# Side-chain changes in a minibinder against an Rv1816-like regulator domain

The surface covered by this 94-residue minibinder was a mostly helical face, bearing both nonpolar and charged side chains, of an Actinomycetes protein: the HTH-type transcriptional regulator MT1864/Rv1816-like C-terminal domain-containing protein. All structures and binding effects here were computed, and only experiments could confirm them.

Target sequence: MSGWIFASPIAPPNRRPGSVRHQAALRIEQVLFDLTVELWRTQPFAVHDLAHLPTSLREQLTAYSAAIDGRLPAETAHIFLSCWSRLYGLLCMEILHQLDFAYTDLEPVFEECLRDLAVALGIDDTAA

Starting binder: MKHEKKIALVGFFLGYLREIFRVLKIYLRLIFDIDDYDDDDIFFIKIDDDDDDDGDGSDYLEKIIVALFDFILKKIRAMYKRMMDKFRKEVEKQ

Every change was made in the binder, and each variant was compared with the baseline, the best design up to that point.

## Variant 1

With Lys6→Gly, Ile7→Ser and Leu28→Lys in the first helix, the design ranked lower than the start. Neither had a reliable binding pose, so contacts could not explain the difference.

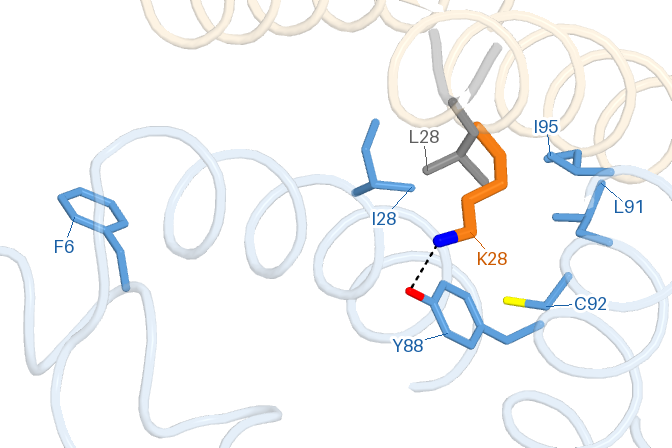
Leu28→Lys near target Tyr88, Leu91 and Ile95, with the old side chain gray, the new one orange and target residues blue. Dashes in these pictures mark polar contacts in a single prediction; the text goes by what most predictions agree on, which may be fewer bonds.

## Variant 2

Leu14→Lys, Arg18→Ser and Asp35→Glu, also in the first helix, sent computed binding down. The binder's placement remained uncertain, leaving no contacts to interpret.

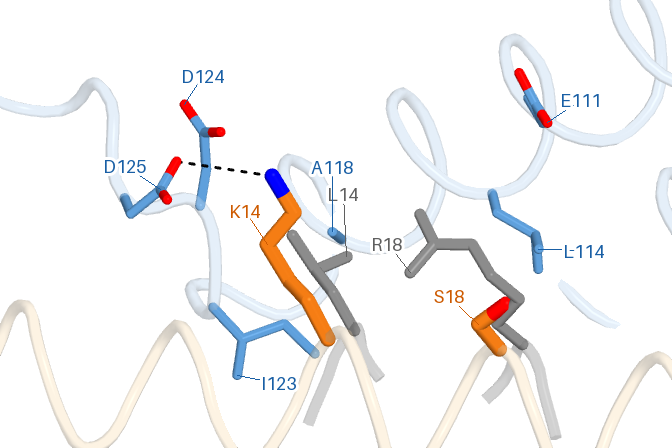
Leu14→Lys and Arg18→Ser with target Glu111, Leu114 and Ala118.

## Variant 3

Tyr27→Glu in the first helix and Arg77→Asn in the second gave a weaker expected binder. Both made the charge more negative, but without a settled pose the cause was unclear.

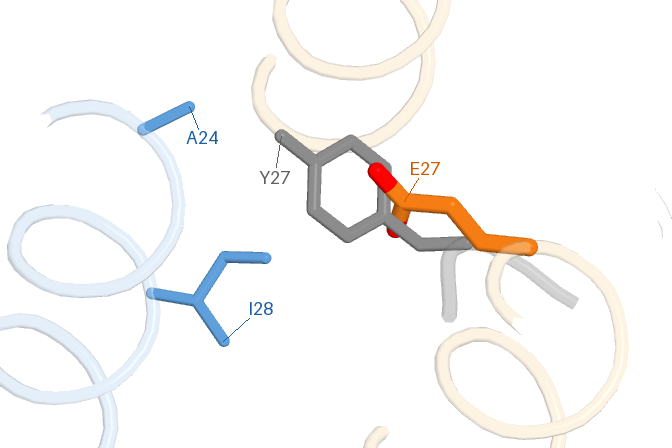
Tyr27→Glu with target Ala24 and Ile28.

## Variant 4

Tyr16→Phe in the first helix and Met83→Thr in the second ranked far higher, and the pair became the baseline. A credible pose now emerged, although Phe16 only grazed target Leu35 and Thr83 had no consistent partner. Dropping a hydroxyl may have suited the leucine's nonpolar surroundings, but such sparse contacts did not explain the gain, and neither change was tested alone.

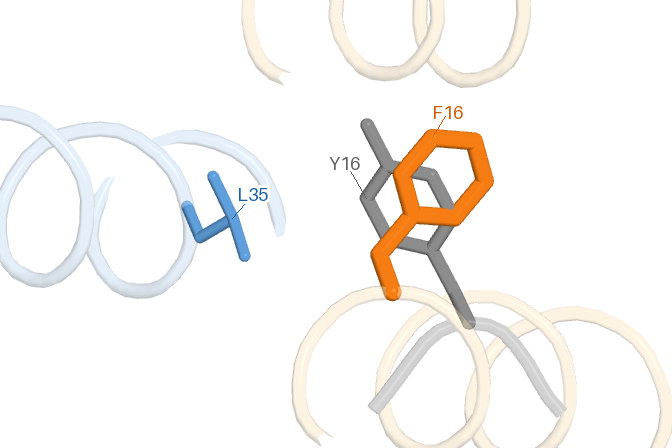
Tyr16→Phe with target Leu35.

## Variant 5

After Lys25→Trp, Arg29→Val and Arg77→His, computed binding fell sharply and the pose became unreliable. In the baseline, Lys25 had formed salt bridges with target Glu94 and Glu107, Arg29 with target Glu94, and Arg77 with target Asp34. Removing so much complementary charge was a plausible cause.

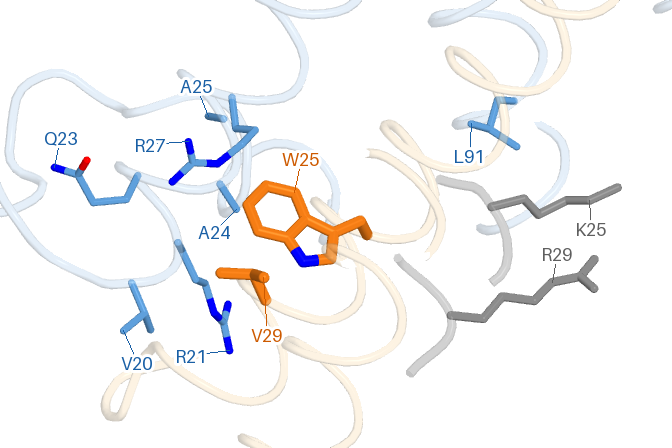
Lys25→Trp and Arg29→Val, overlaid on the baseline pose, with target Arg21, Ala24, Arg27 and Leu91.

## Variant 6

The combination of His3→Glu, Phe21→Ile and Glu62→Leu ranked lower. In the first helix, Phe21 had packed against target Trp84, Leu87, Tyr88 and Phe110, while the smaller isoleucine reached only Leu87 and Phe110. In the second, Leu62 gave up the glutamate's contact with target Val20 and its salt bridge to target Arg21. Either loss could have mattered; Glu3 merely brushed target Gly122.

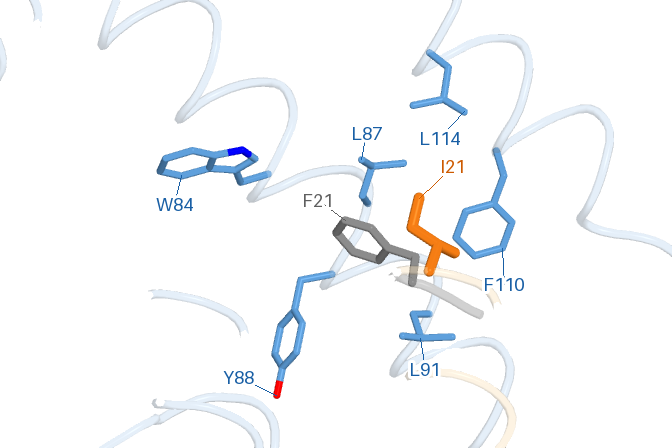
Phe21→Ile with target Trp84, Leu87, Tyr88 and Phe110.

## Variant 7

Arg88→Tyr, in the second helix, left computed binding about level and was not kept. The arginine had paired with target Glu38 but also sat near the like charge of target Arg41. Tyrosine instead packed on target Arg41 and Thr42, so the lost attraction may have offset the relieved repulsion and new packing.

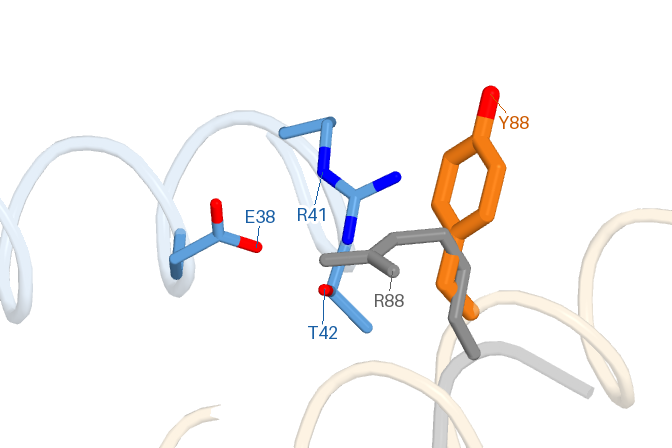
Arg88→Tyr with target Glu38, Arg41 and Thr42.

## Variant 8

Phe13→Trp with Leu17→Thr was expected to be a weaker binder. Phe13 had rested on target Leu35, Leu39 and Phe80. Tryptophan lost Phe80 but reached target Leu32, Cys83 and Leu121 and hydrogen-bonded to target Thr36. Position 17 moved from target Leu114 to Leu32, and neighboring contacts shifted too. The bulkier ring or the polar threonine may have disturbed the helix's fit.

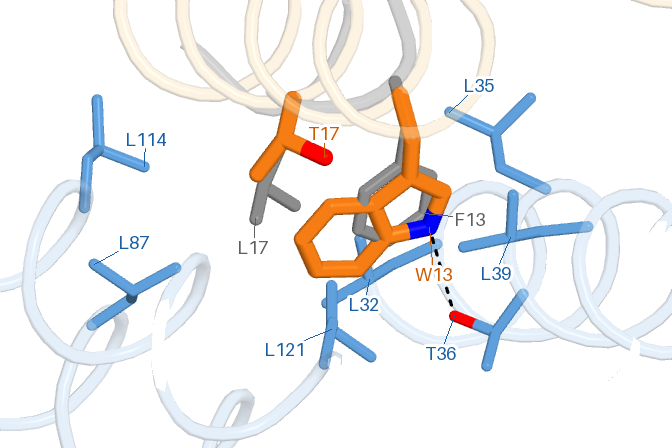
Phe13→Trp and Leu17→Thr with target Leu32, Leu35, Thr36, Leu39 and Leu114.

## Variant 9

Leu14→Phe, Lys25→Phe and Arg29→Tyr ranked far lower, with no dependable pose. Leu14 had fitted against target Leu117 and Ala118, where a ring may have been too large. As in variant 5, the binder also lost both of its salt bridges to target Glu94, which aromatic side chains could not replace.

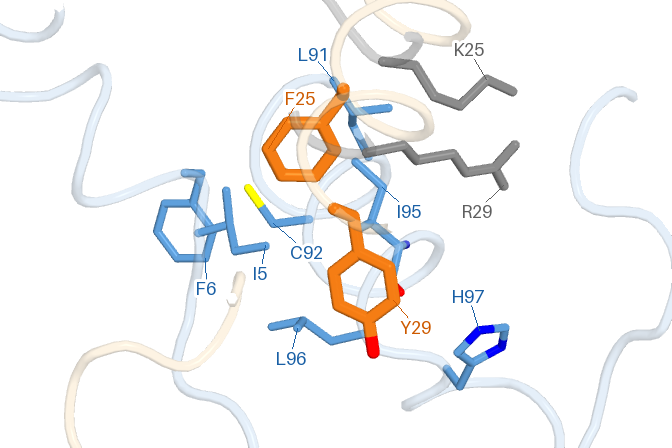
Lys25→Phe and Arg29→Tyr, overlaid on the baseline pose, with target Leu91, Ile95 and Leu96.

## Variant 10

Ile20→Arg alone drove computed binding far down and left the pose undefined. From the first helix, the isoleucine had packed on target Val31, Leu32 and Leu35. This greasy patch probably could not accommodate a long, charged side chain.

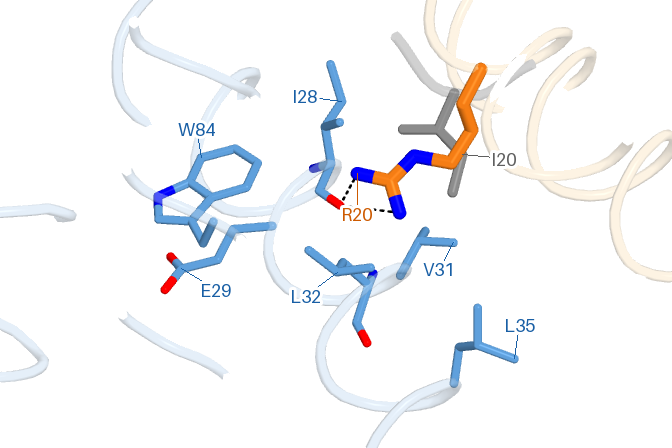
Ile20→Arg with target Val31, Leu32 and Leu35.

## Variant 11

Phe13→Trp, this time with Arg77→Tyr, gave a much weaker expected binder that could not be placed reliably. Trp13 had been compatible with a pose in variant 8, so losing Arg77's salt bridge to target Asp34 may have contributed, though it was not tested alone.

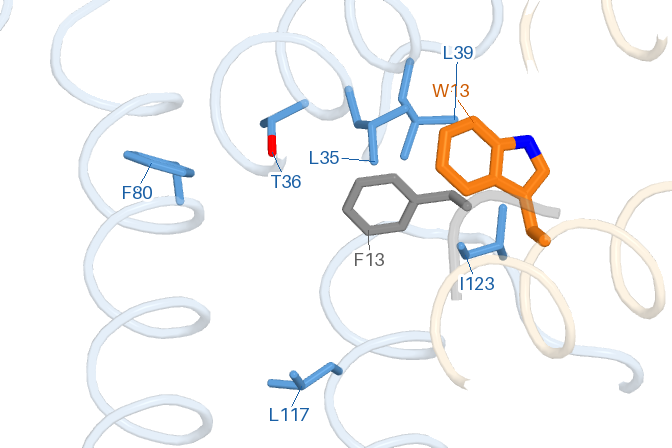
Phe13→Trp with target Leu35, Thr36, Leu39 and Phe80.

## Variant 12

With Lys6→Phe, Arg18→Glu and Leu73→Asn, the design ranked far lower and lost its well-defined pose. Lys6 had touched target Ile123, Arg18 had paired with target Glu111, and Leu73 had packed on target Ile28 and Val31. An acid facing an acid and a polar amide facing nonpolar residues were both likely liabilities.

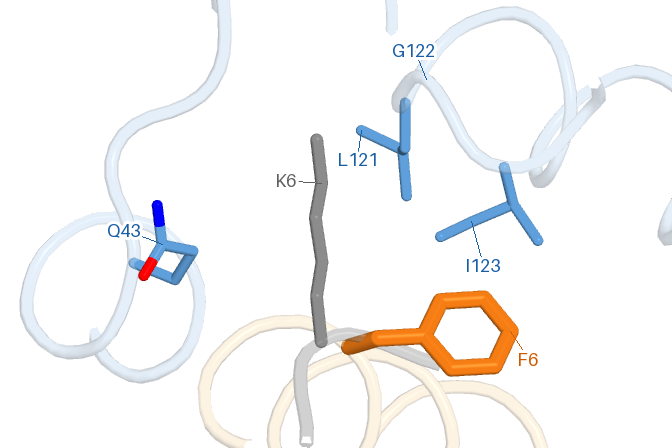
Lys6→Phe, overlaid on the baseline pose, with target Gln43, Leu121, Gly122 and Ile123.

## Variant 13

Val10→Leu, Arg29→Trp and Arg77→Phe lowered computed binding steeply, and no clear pose remained. Val10 had nestled among target Ala118, Leu121 and Ile123, perhaps with little room to grow. The two aromatic replacements also removed salt bridges to target Glu94 and Asp34.

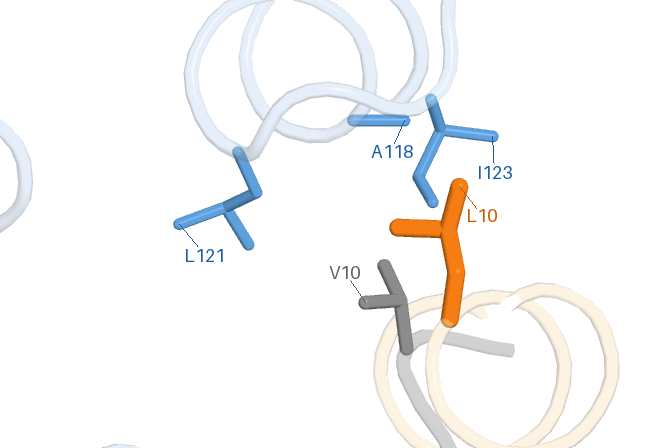
Val10→Leu, overlaid on the baseline pose, with target Ala118, Leu121 and Ile123.

## Variant 14

Ile7→Val plus Leu73→Lys ranked far lower, again without a trustworthy pose. The first change only trimmed a side chain resting on target Ile123. The second put a charge where leucine had met target Ile28 and Val31, making it the likelier culprit, consistent with variant 12.

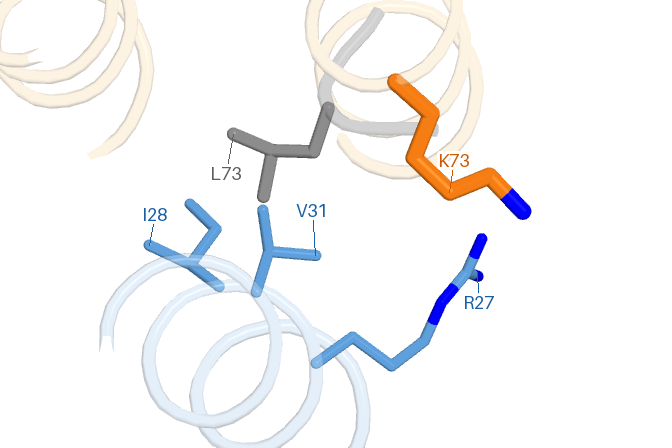
Leu73→Lys with target Arg27, Ile28 and Val31.

## Variant 15

Phe13→Tyr raised computed binding, and this variant became the baseline. The ring kept its packing on target Leu35, Leu39 and Phe80 and added target Thr36 and Leu117, while the side chain hydrogen-bonded to target Thr36 and Trp84. The hydroxyl apparently found polar partners within a nonpolar site, without tryptophan's bulk.

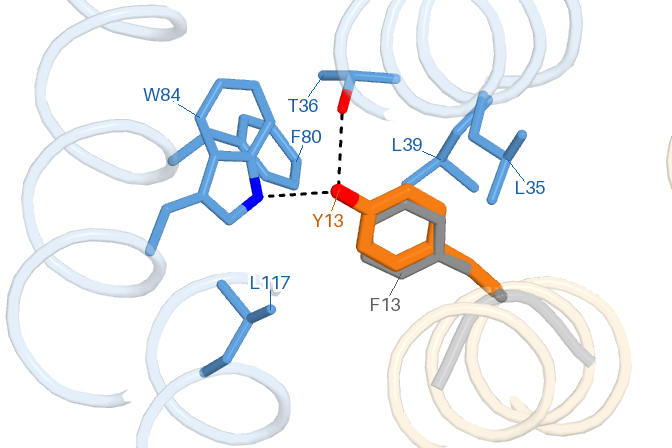
Phe13→Tyr with target Leu35, Thr36, Leu39, Phe80 and Trp84.

## Variant 16

Leu9→Thr, Tyr13→Phe and Glu62→Tyr produced a much weaker expected binder. Reverting position 13 erased the hydrogen bonds to target Thr36 and Trp84. The shorter Thr9 kept target Thr42 and Gln43 but lost target Leu39, and Tyr62 kept target Val20 but lost the salt bridge to target Arg21. These losses probably added up.

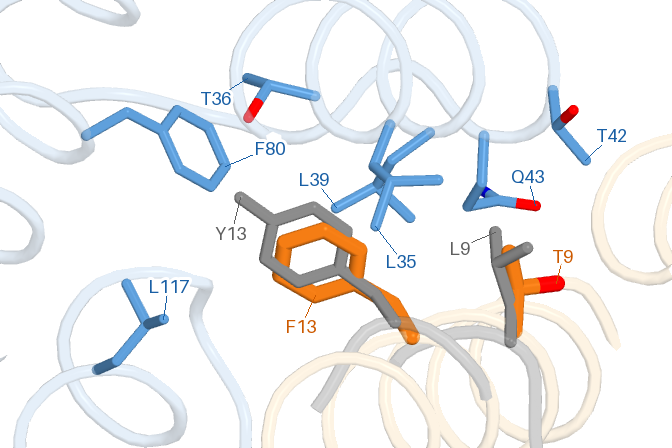
Tyr13→Phe and Leu9→Thr with target Thr36, Leu39, Thr42 and Gln43.

## Variant 17

Phe21→Ile, now on its own, ranked far lower and left the placement in doubt. In this baseline the ring had packed on target Leu32, Leu87, Tyr88 and Phe110. A smaller, branched side chain likely underfilled that pocket, as the thinner packing in variant 6 had suggested.

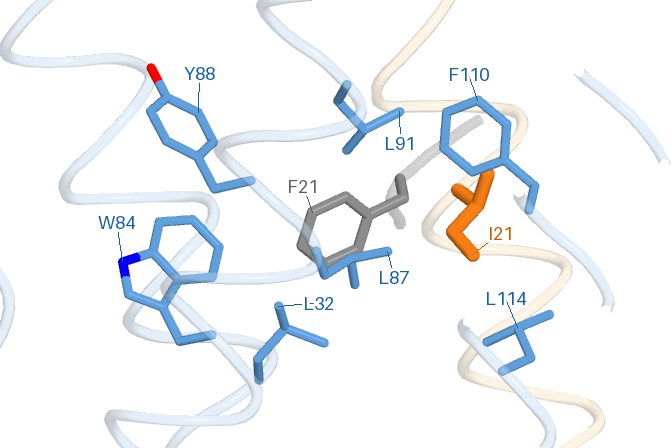
Phe21→Ile with target Leu32, Leu87, Tyr88 and Phe110.

## Variant 18

With Phe32→Arg, Lys46→Ala and Tyr80→Ala, computed binding went up, and all three were kept. Phe32, in the first helix, had packed on target Ile95 and Leu96; arginine retained Ile95 and hydrogen-bonded to its backbone. Loop position 46 had no lasting contact before or after. In the second helix, Tyr80 had packed on target Leu35 and Glu38 and hydrogen-bonded to the Leu35 backbone, whereas alanine only skimmed target Val31 and Leu35. Arginine's new bond may have helped, but no single change could be credited.

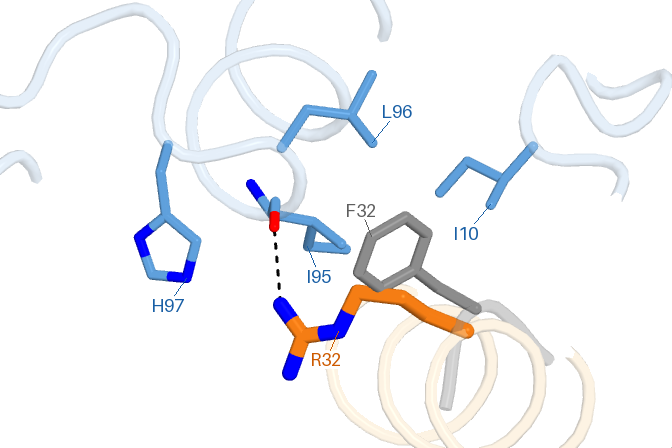
Phe32→Arg with target Ile95, Leu96 and His97.

## What the predictions favored

Variant 18 was the best design overall and ranked far above the start, with a confidently predicted interface. It carried Phe13→Tyr, Tyr16→Phe, Phe32→Arg, Lys46→Ala, Tyr80→Ala and Met83→Thr.

Final binder: MKHEKKIALVGFYLGFLREIFRVLKIYLRLIRDIDDYDDDDIFFIAIDDDDDDDGDGSDYLEKIIVALFDFILKKIRAMAKRTMDKFRKEVEKQ

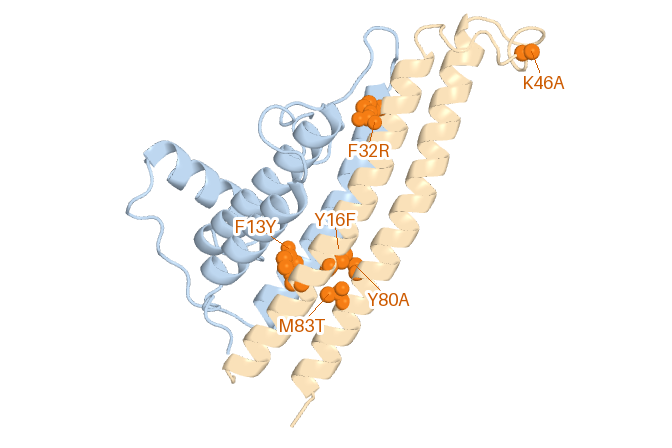
The final complex, with the target pale blue, the binder pale orange and side chains that differ from the start as orange spheres.

The predictions favored a largely nonpolar face on the binder's first helix. Single changes gave the firmest evidence: tyrosine at 13 to bond with target Thr36 and Trp84, phenylalanine over isoleucine at 21 against target Leu87, Tyr88 and Phe110, and isoleucine over arginine at 20. Binder Val10, Leu14, Phe16 and Leu17 extended that face, while Phe69, Leu73 and Ile76 of the second helix covered target Ile28.

Around this core, the models favored complementary charges: binder Arg18 against target Glu111, Arg22 against target Glu107, Lys25 and Arg29 against target Glu94, and Asp35 against target Arg15 and Arg21. They argued against charge at binder position 20 and a smaller side chain at 21. Less certainly, since these came only in combinations, they disfavored tryptophan at 13, polar residues at 73, charge reversal at 18, and trading the basic residues at 25, 29 and 77 for uncharged ones.